The starting design is a 65-residue minibinder that lays its first strand alongside a strand of the target and rests a helix on the neighboring hydrophobic surface. The target is a putative disease resistance protein from grapevine (Vitis), or possibly one domain of it.

Target sequence: MHTLLTSLDDLWILDCPEIVSFPEGDLPTNLSSLEIWNCYKLMESQKEWGLQTLPSLRYLTIRGGTEEGLESFSEEWLLLPSTLFSFSIFDFPDLKSLDNLGLQNLTSLEALRIVDCVKLKSFPKQGLPSLSVLEIHKCPLLKKRCQRDKGKEWRKIAHIPKIVMDAEVIVS

Starting design: MRIKIRIRQDEDDPDYIIADVEIEDDNGKEYFVEVEIDISPHKDLLKNIFEEIEEGVEELLEENQ

Structure prediction before any mutation:
Amino acid sequence: MHTLLTSLDDLWILDCPEIVSFPEGDLPTNLSSLEIWNCYKLMESQKEWGLQTLPSLRYLTIRGGTEEGLESFSEEWLLLPSTLFSFSIFDFPDLKSLDNLGLQNLTSLEALRIVDCVKLKSFPKQGLPSLSVLEIHKCPLLKKRCQRDKGKEWRKIAHIPKIVMDAEVIVS
Amino acid sequence: MRIKIRIRQDEDDPDYIIADVEIEDDNGKEYFVEVEIDISPHKDLLKNIFEEIEEGVEELLEENQ
């Protein structure tokens, strides 16, 4: 029955702590949107998801981190596909930086949304790609460092034409 | 045909996972099926979930020719 899943467009997995990994094959190749919420064991195996092989994946949302709490990504972590248009990170309470996600290499990425990452202090050292929109909500430490022209992180986002922070349009 | 799947653990019975499947056929007609999957602890759990979903979708489509 492998062929019915070739029509799978959107996959949303919510609160399934017993799921450890994706199927031995790759995810369905026509998948355009993937959301993983509070699936801590699955999140721990994310480098094995094979996202870089998905030719149609445009939207990725991850929420809730890992069981032990994640302060930073390692270089061996999530490999994001070059087709990605939108990336959203929600509710990583221990995350302090966005280094090592390779965001600067995602030439198709237009939207980045970061929500409820209360300890997040910095954008990647290598910078961000040419986004069309950046949304930051409920990230107080990062917001404090992004004051226009004065913040330590402002130069990393100053090139982005639309920036929204906590419902305030900073740049448009 | 386009398919969207939402997989969630059953809040009332933790031994089950619920898959909510939305299907849009080539004529724009929409169908919905809810598939319940009994959890077995082993490394291929998600594979088993997809197999059960495929069976449920096949039954739904046969009923609606």

All the structures and binding effects described here come from computation, and none has been measured.

On the binder's first strand, I3, I5 and I7 make backbone hydrogen bonds along the target from S7 to L14, while their side chains meet target L8, L11 and I13. Binder K4 forms a salt bridge with target D10, and binder R6 lies against target W12. From the helix, L46, I49 and F50 cover a patch made of target L5, L11, I19, F22 and P23. Farther along, binder E54, V57 and E58 reach the target's N-terminal end at M1 and L4.

Each round makes one mutation in the incumbent, the best design so far, and is judged against it.

## Round 1: E58->W

What does E58->W do, late in the binder's helix?

Result: Predicted binding stays about the same. Tryptophan rests on target L4, as glutamate did, and binder E54 picks up a hydrogen bond to that leucine's backbone. The large ring finds no new partner, which may be why it adds so little. E58 stays.

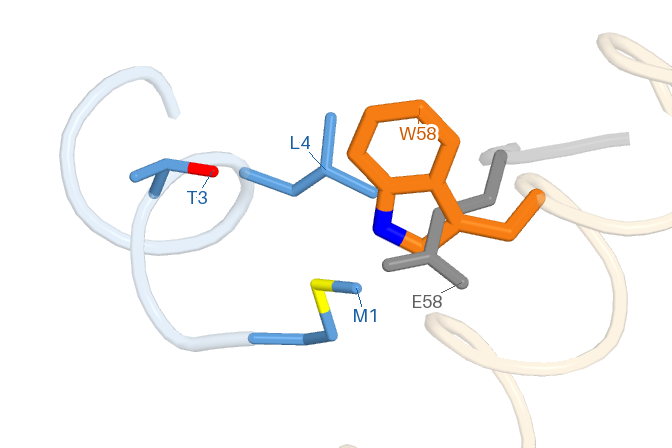
E58->W near target M1, T3 and L4, with the old side chain in gray, the new one in orange and target residues in blue. Dashes in these pictures mark polar contacts in a single prediction; the text follows the consensus of the predictions, so the two can differ.

## Round 2: R2->F

How does R2->F fare at the start of the first strand?

Result: The calculation has no real preference. Arginine only grazes target S7 and D9, while phenylalanine settles against D9. A charged aspartate is a poor partner for an aromatic face, so the closer fit is probably worth little. The incumbent keeps R2.

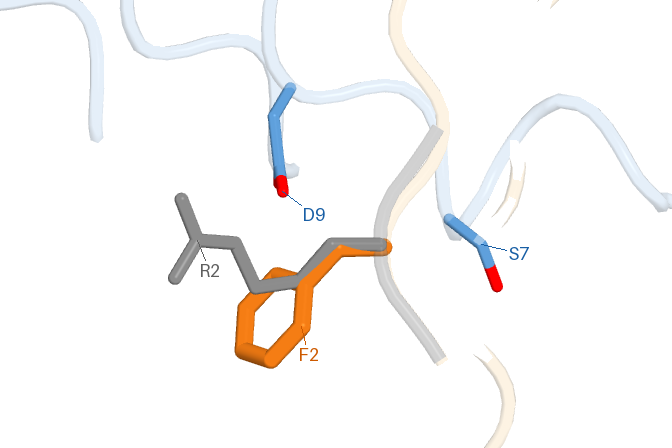
R2->F beside target S7 and D9.

## Round 3: I49->V

Does it matter if I49->V trims a methyl group from the helix?

Result: The mutation is expected neither to help nor to hurt. Valine loses isoleucine's steady contact with target I19, while binder R2 moves against target D9. Binder I17 and L46 also touch I19 in the incumbent, which may make this contact dispensable. I49 is retained.

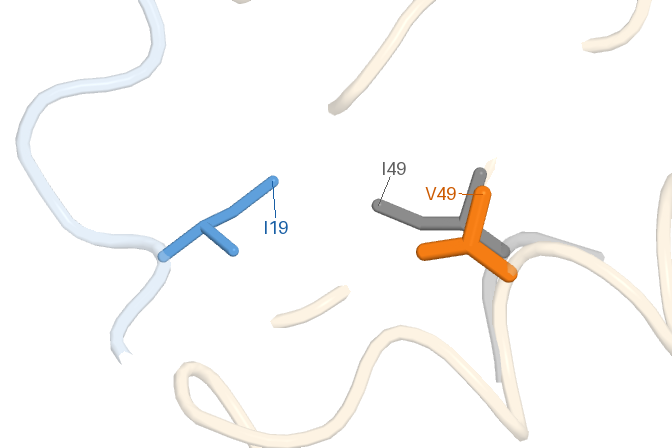
I49->V next to target I19.

## Round 4: E54->Q

What happens when E54->Q takes a charge off the helix?

Result: Little change in affinity is expected. Glutamine keeps the contact with target M1, adds a hydrogen bond to its backbone and reaches target L4. Chain ends tend to be mobile and wet, so extra contacts there may count for little. The mutation is not adopted.

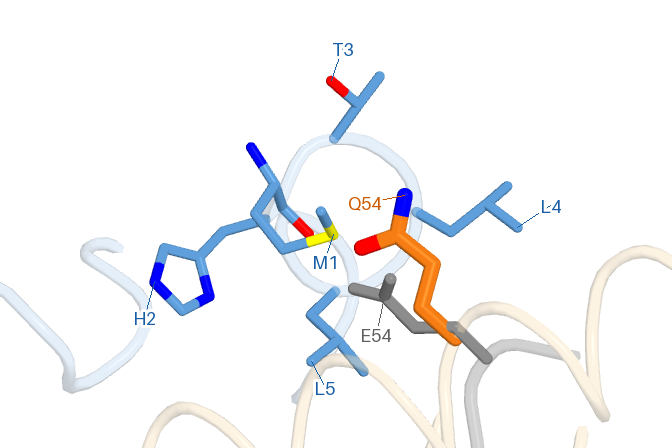
E54->Q beside target M1, H2, T3, L4 and L5.

## Round 5: K4->L

How does the first strand respond to K4->L?

Result: This mutation is predicted to weaken binding. Leucine still lies against target D10 but cannot form lysine's salt bridge. The likely cost is the lost charge pairing, with a greasy side chain left beside a carboxylate. K4 remains.

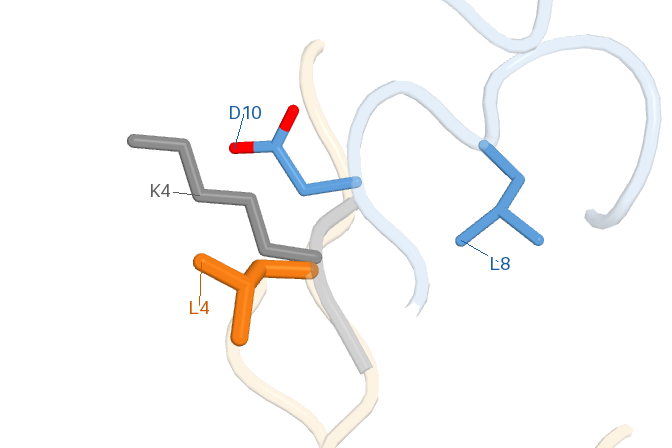
K4->L with target L8 and D10.

## Round 6: F50->K

What comes of F50->K, in the middle of the helix?

Result: The calculation strongly disfavors it. Phenylalanine sits among target L5, L11 and P23, an entirely nonpolar setting. With lysine, the complex cannot be placed reliably, so there are no new contacts to read. Removing the ring and pushing a charge into that patch is a plausible cause. The incumbent holds.

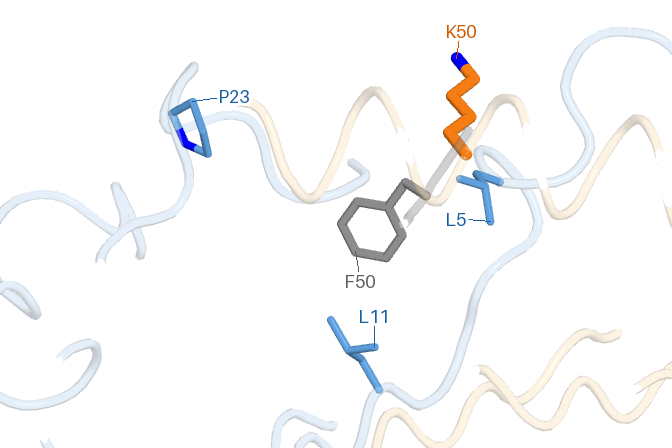
F50->K among target L5, L11 and P23.

## Round 7: I3->R

What is the effect of I3->R, early in the first strand?

Result: It is expected to reduce affinity. Isoleucine touches target S7 and L8 and pairs its backbone with S7 and D9. Arginine keeps both side-chain contacts, reaches target L4, and hydrogen bonds to S7 and the backbone of T3, but the backbone pairing with S7 is gone. Disturbed strand pairing, or a charge set among leucines, may outweigh the additions. I3 stays.

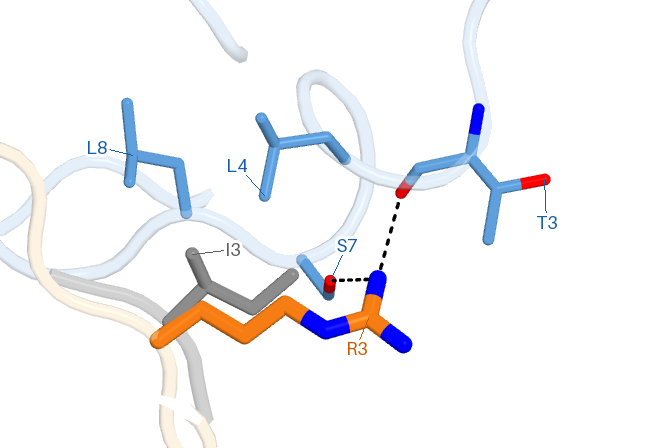
I3->R near target T3, L4, S7 and L8.

## Round 8: Q9->P

How does Q9->P play out at the far end of the first strand?

Result: Binding is predicted to strengthen greatly. Glutamine only brushes target L14, D15, C16 and P17, whereas proline sits against D15. Elsewhere, binder D44 pairs its backbone with target V20 and binder L45 leans on the same residue, while binder V57 loses target L4.

Proline restricts the backbone, so it may hold the strand's end in a shape that suits the target, though the contacts alone cannot establish that. The P9 design becomes the incumbent.

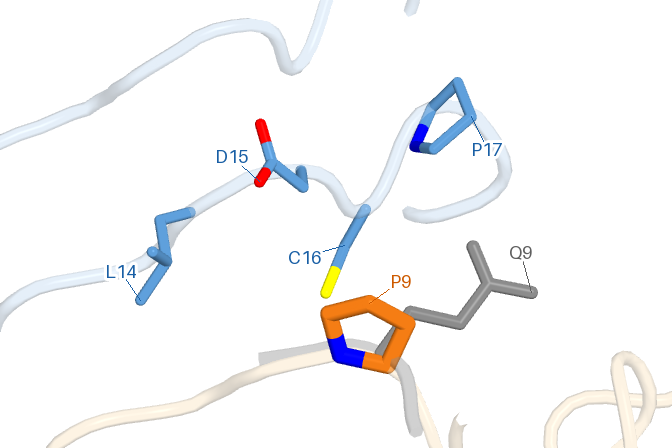
Q9->P beside target L14, D15, C16 and P17.

## Round 9: I3->M

With P9 in place, what does I3->M do?

Result: No appreciable change in binding is predicted. Methionine keeps the backbone bonds to target S7 and D9 and the contact with L8, giving up isoleucine's side-chain contacts with L4 and S7. Unlike arginine, it stays nonpolar and preserves the pairing, which may explain why it is tolerated. The incumbent keeps I3.

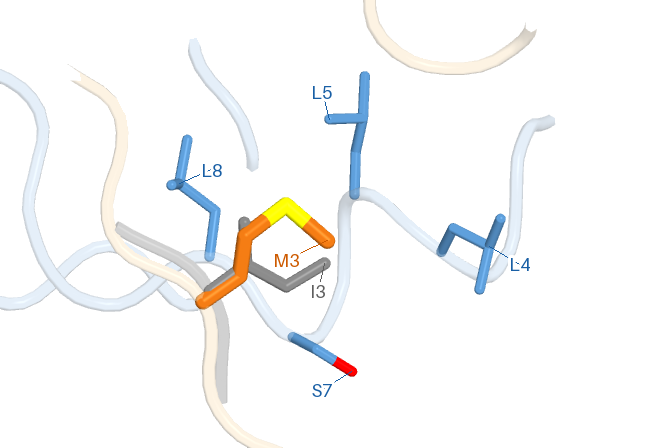
I3->M with target L4, L5, S7 and L8.

## Round 10: I53->Q

What follows from I53->Q, a polar substitution in the helix?

Result: It is expected to hurt badly. Isoleucine touches target L4 in the incumbent, and the glutamine design yields no trustworthy model of the complex. That contact seems too modest to explain the drop. I53 may also help seat the helix against the binder's own strands, a job that would suit a polar amide poorly. The mutation is dropped.

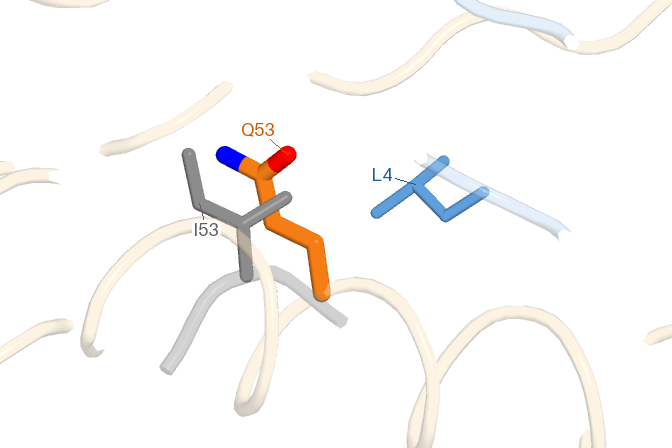
I53->Q next to target L4.

## Round 11: I39->K

What does I39->K do in the loop leading to the helix?

Result: The mutation is expected to enhance affinity. Isoleucine scarcely reaches target E18, but lysine lies against it and forms a salt bridge, a likely source of the gain.

The surroundings shift too. Binder I17 gains a contact with target C16, binder L45 moves from target V20 to E18 and I19, and the backbone pairing of binder D44 with V20 disappears. That pairing is apparently not essential. The new incumbent carries Q9->P + I39->K.

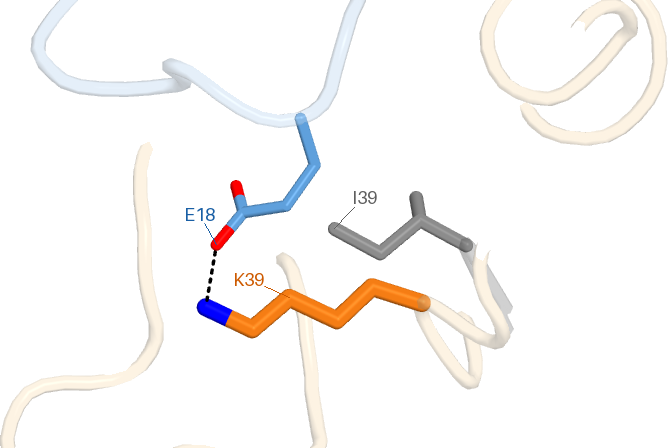
I39->K beside target E18.

## Round 12: E58->K

Does reversing a charge on the helix with E58->K make a difference?

Result: The calculation rates the two about equally. Glutamate rests on target L4, and lysine barely skims it. With tryptophan also neutral here, the position seems to tolerate quite different chemistries. E58 is kept.

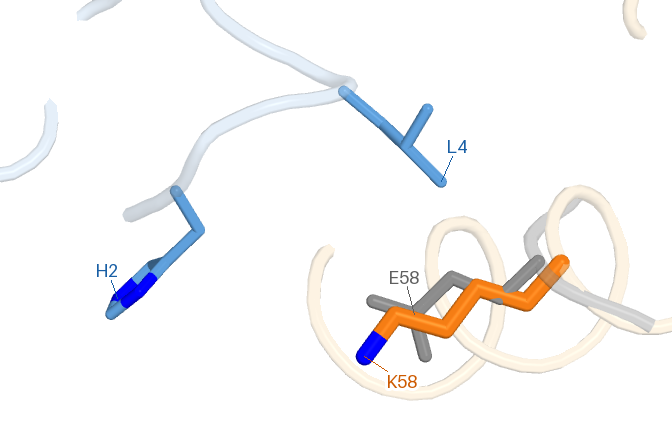
E58->K near target H2 and L4.

## Round 13: I3->L

How does I3->L, a swap between isomers, compare?

Result: Expected affinity is essentially unchanged. Leucine keeps the contacts with target S7 and L8, adds L4, and preserves the backbone bonds to S7 and D9. The backbone bond to target D10 is lost, as is binder E54's contact with target H2. As with methionine, a nonpolar side chain with most of the pairing intact seems sufficient. I3 remains.

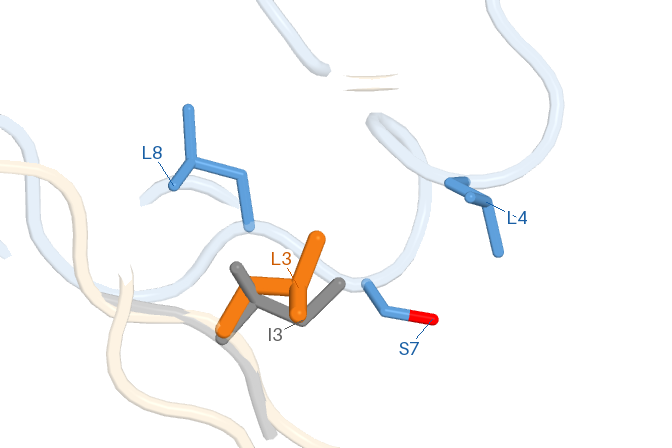
I3->L with target L4, S7 and L8.

## Round 14: K47->D

What happens with K47->D, early in the helix?

Result: The mutation is neither favored nor disfavored by the calculation. Aspartate keeps lysine's contact with target P23 and hydrogen bonds to target H2, but it also brings a negative charge close to target D26. The bond and the repulsion may offset each other, or both may be minor. Binder I3 also gains a contact with target L4. K47 stays.

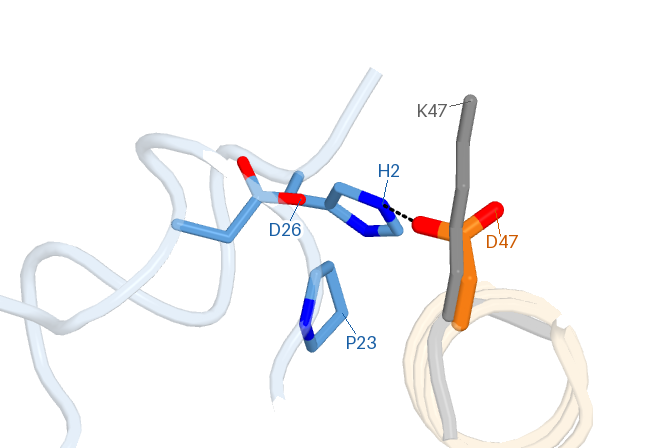
K47->D among target H2, P23 and D26.

## Round 15: I18->V

What does I18->V change on the binder's second strand?

Result: Predicted binding hardly moves. Neither side chain makes a lasting contact with the target, and both are branched residues well suited to strands, so there is little reason for a difference. The incumbent is unchanged.

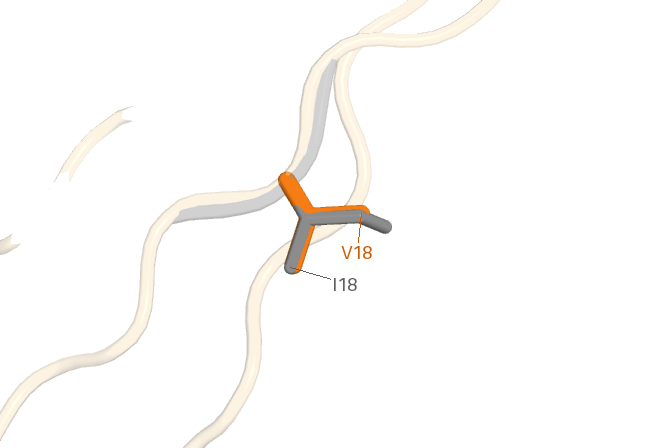
I18->V, with no target residue close enough to be drawn.

## Round 16: K47->E

How does the longer acid fare in K47->E?

Result: This too is expected to leave affinity about where it was. Glutamate touches target P23 just as lysine does, without aspartate's bond to H2 or its approach to D26. All three residues keep the P23 contact, suggesting that charge matters little here. K47 is retained.

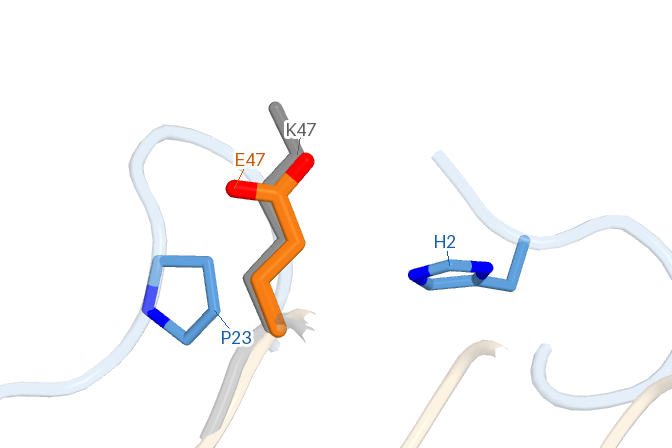
K47->E near target H2 and P23.

## Round 17: E54->K

What does the charge reversal E54->K bring to the helix?

Result: Binding is predicted to be much the same. In this incumbent, glutamate touches target H2 and L5, and lysine touches M1 instead. Acid, amide and base all perform alike, consistent with a loose fit against the target's N-terminus. The incumbent keeps E54.

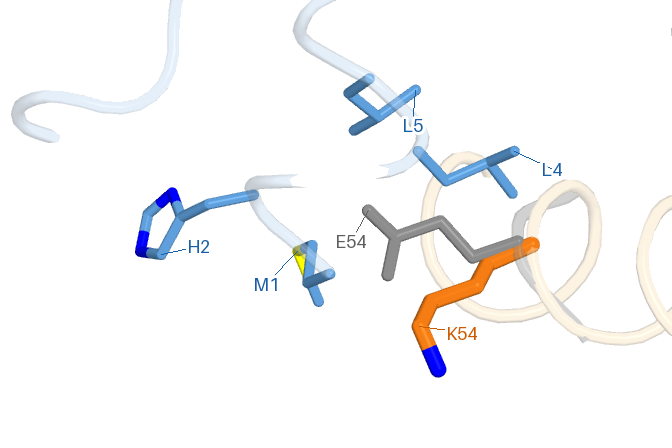
E54->K beside target M1, H2, L4 and L5.

## Round 18: V57->A

What is the effect of shrinking a helix side chain with V57->A?

Result: The calculation shows no clear preference. Valine is back against target L4 in this incumbent, and alanine all but loses that contact. Binder I3 picks up L4 at the same time, perhaps compensating. V57 stays.

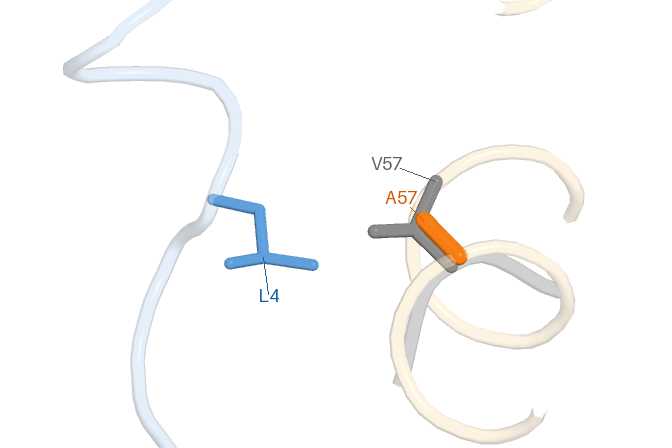
V57->A next to target L4.

## What the target wants

The best design overall carries Q9->P + I39->K. It is predicted to bind far more strongly than the starting design, and its interface is modelled with confidence.

Final design: MRIKIRIRPDEDDPDYIIADVEIEDDNGKEYFVEVEIDKSPHKDLLKNIFEEIEEGVEELLEENQ

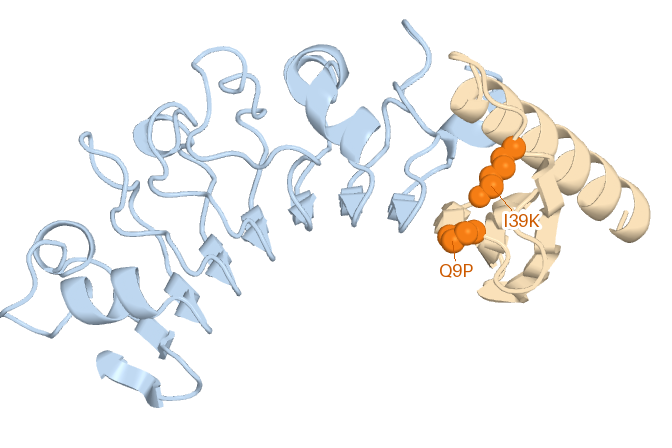
The whole final complex, with the target in pale blue, the binder in pale orange and the side chains that differ from the start as orange spheres.

The predictions favor a binder strand that pairs with the target from S7 to L14 and presents nonpolar side chains at positions 3, 5 and 7. Isoleucine, leucine and methionine all serve at position 3, while arginine is disfavored despite its extra hydrogen bonds. Proline at position 9, against target D15, gives the largest predicted gain.

On the helix, the calculation favors keeping F50 and I53 hydrophobic, since lysine at the first or glutamine at the second is predicted to be very damaging. Binder L46 also covers much of the nonpolar patch, touching target I13, I19, F22 and P23, but like I5 and I7 it is never mutated, so its importance is inferred from contacts alone.

Positive charge is favored where it can meet an acid: binder K39 at target E18, and binder K4 at target D10, although the final model shows the latter only as a contact, without the salt bridge. The substitutions tried at binder positions 2, 18, 47, 49, 54, 57 and 58 make little predicted difference, and extra contacts with the target's first few residues bring no clear reward. What the predictions advise against is putting charged or polar groups at the binder's hydrophobic anchors, or a greasy residue in place of the lysine facing target D10.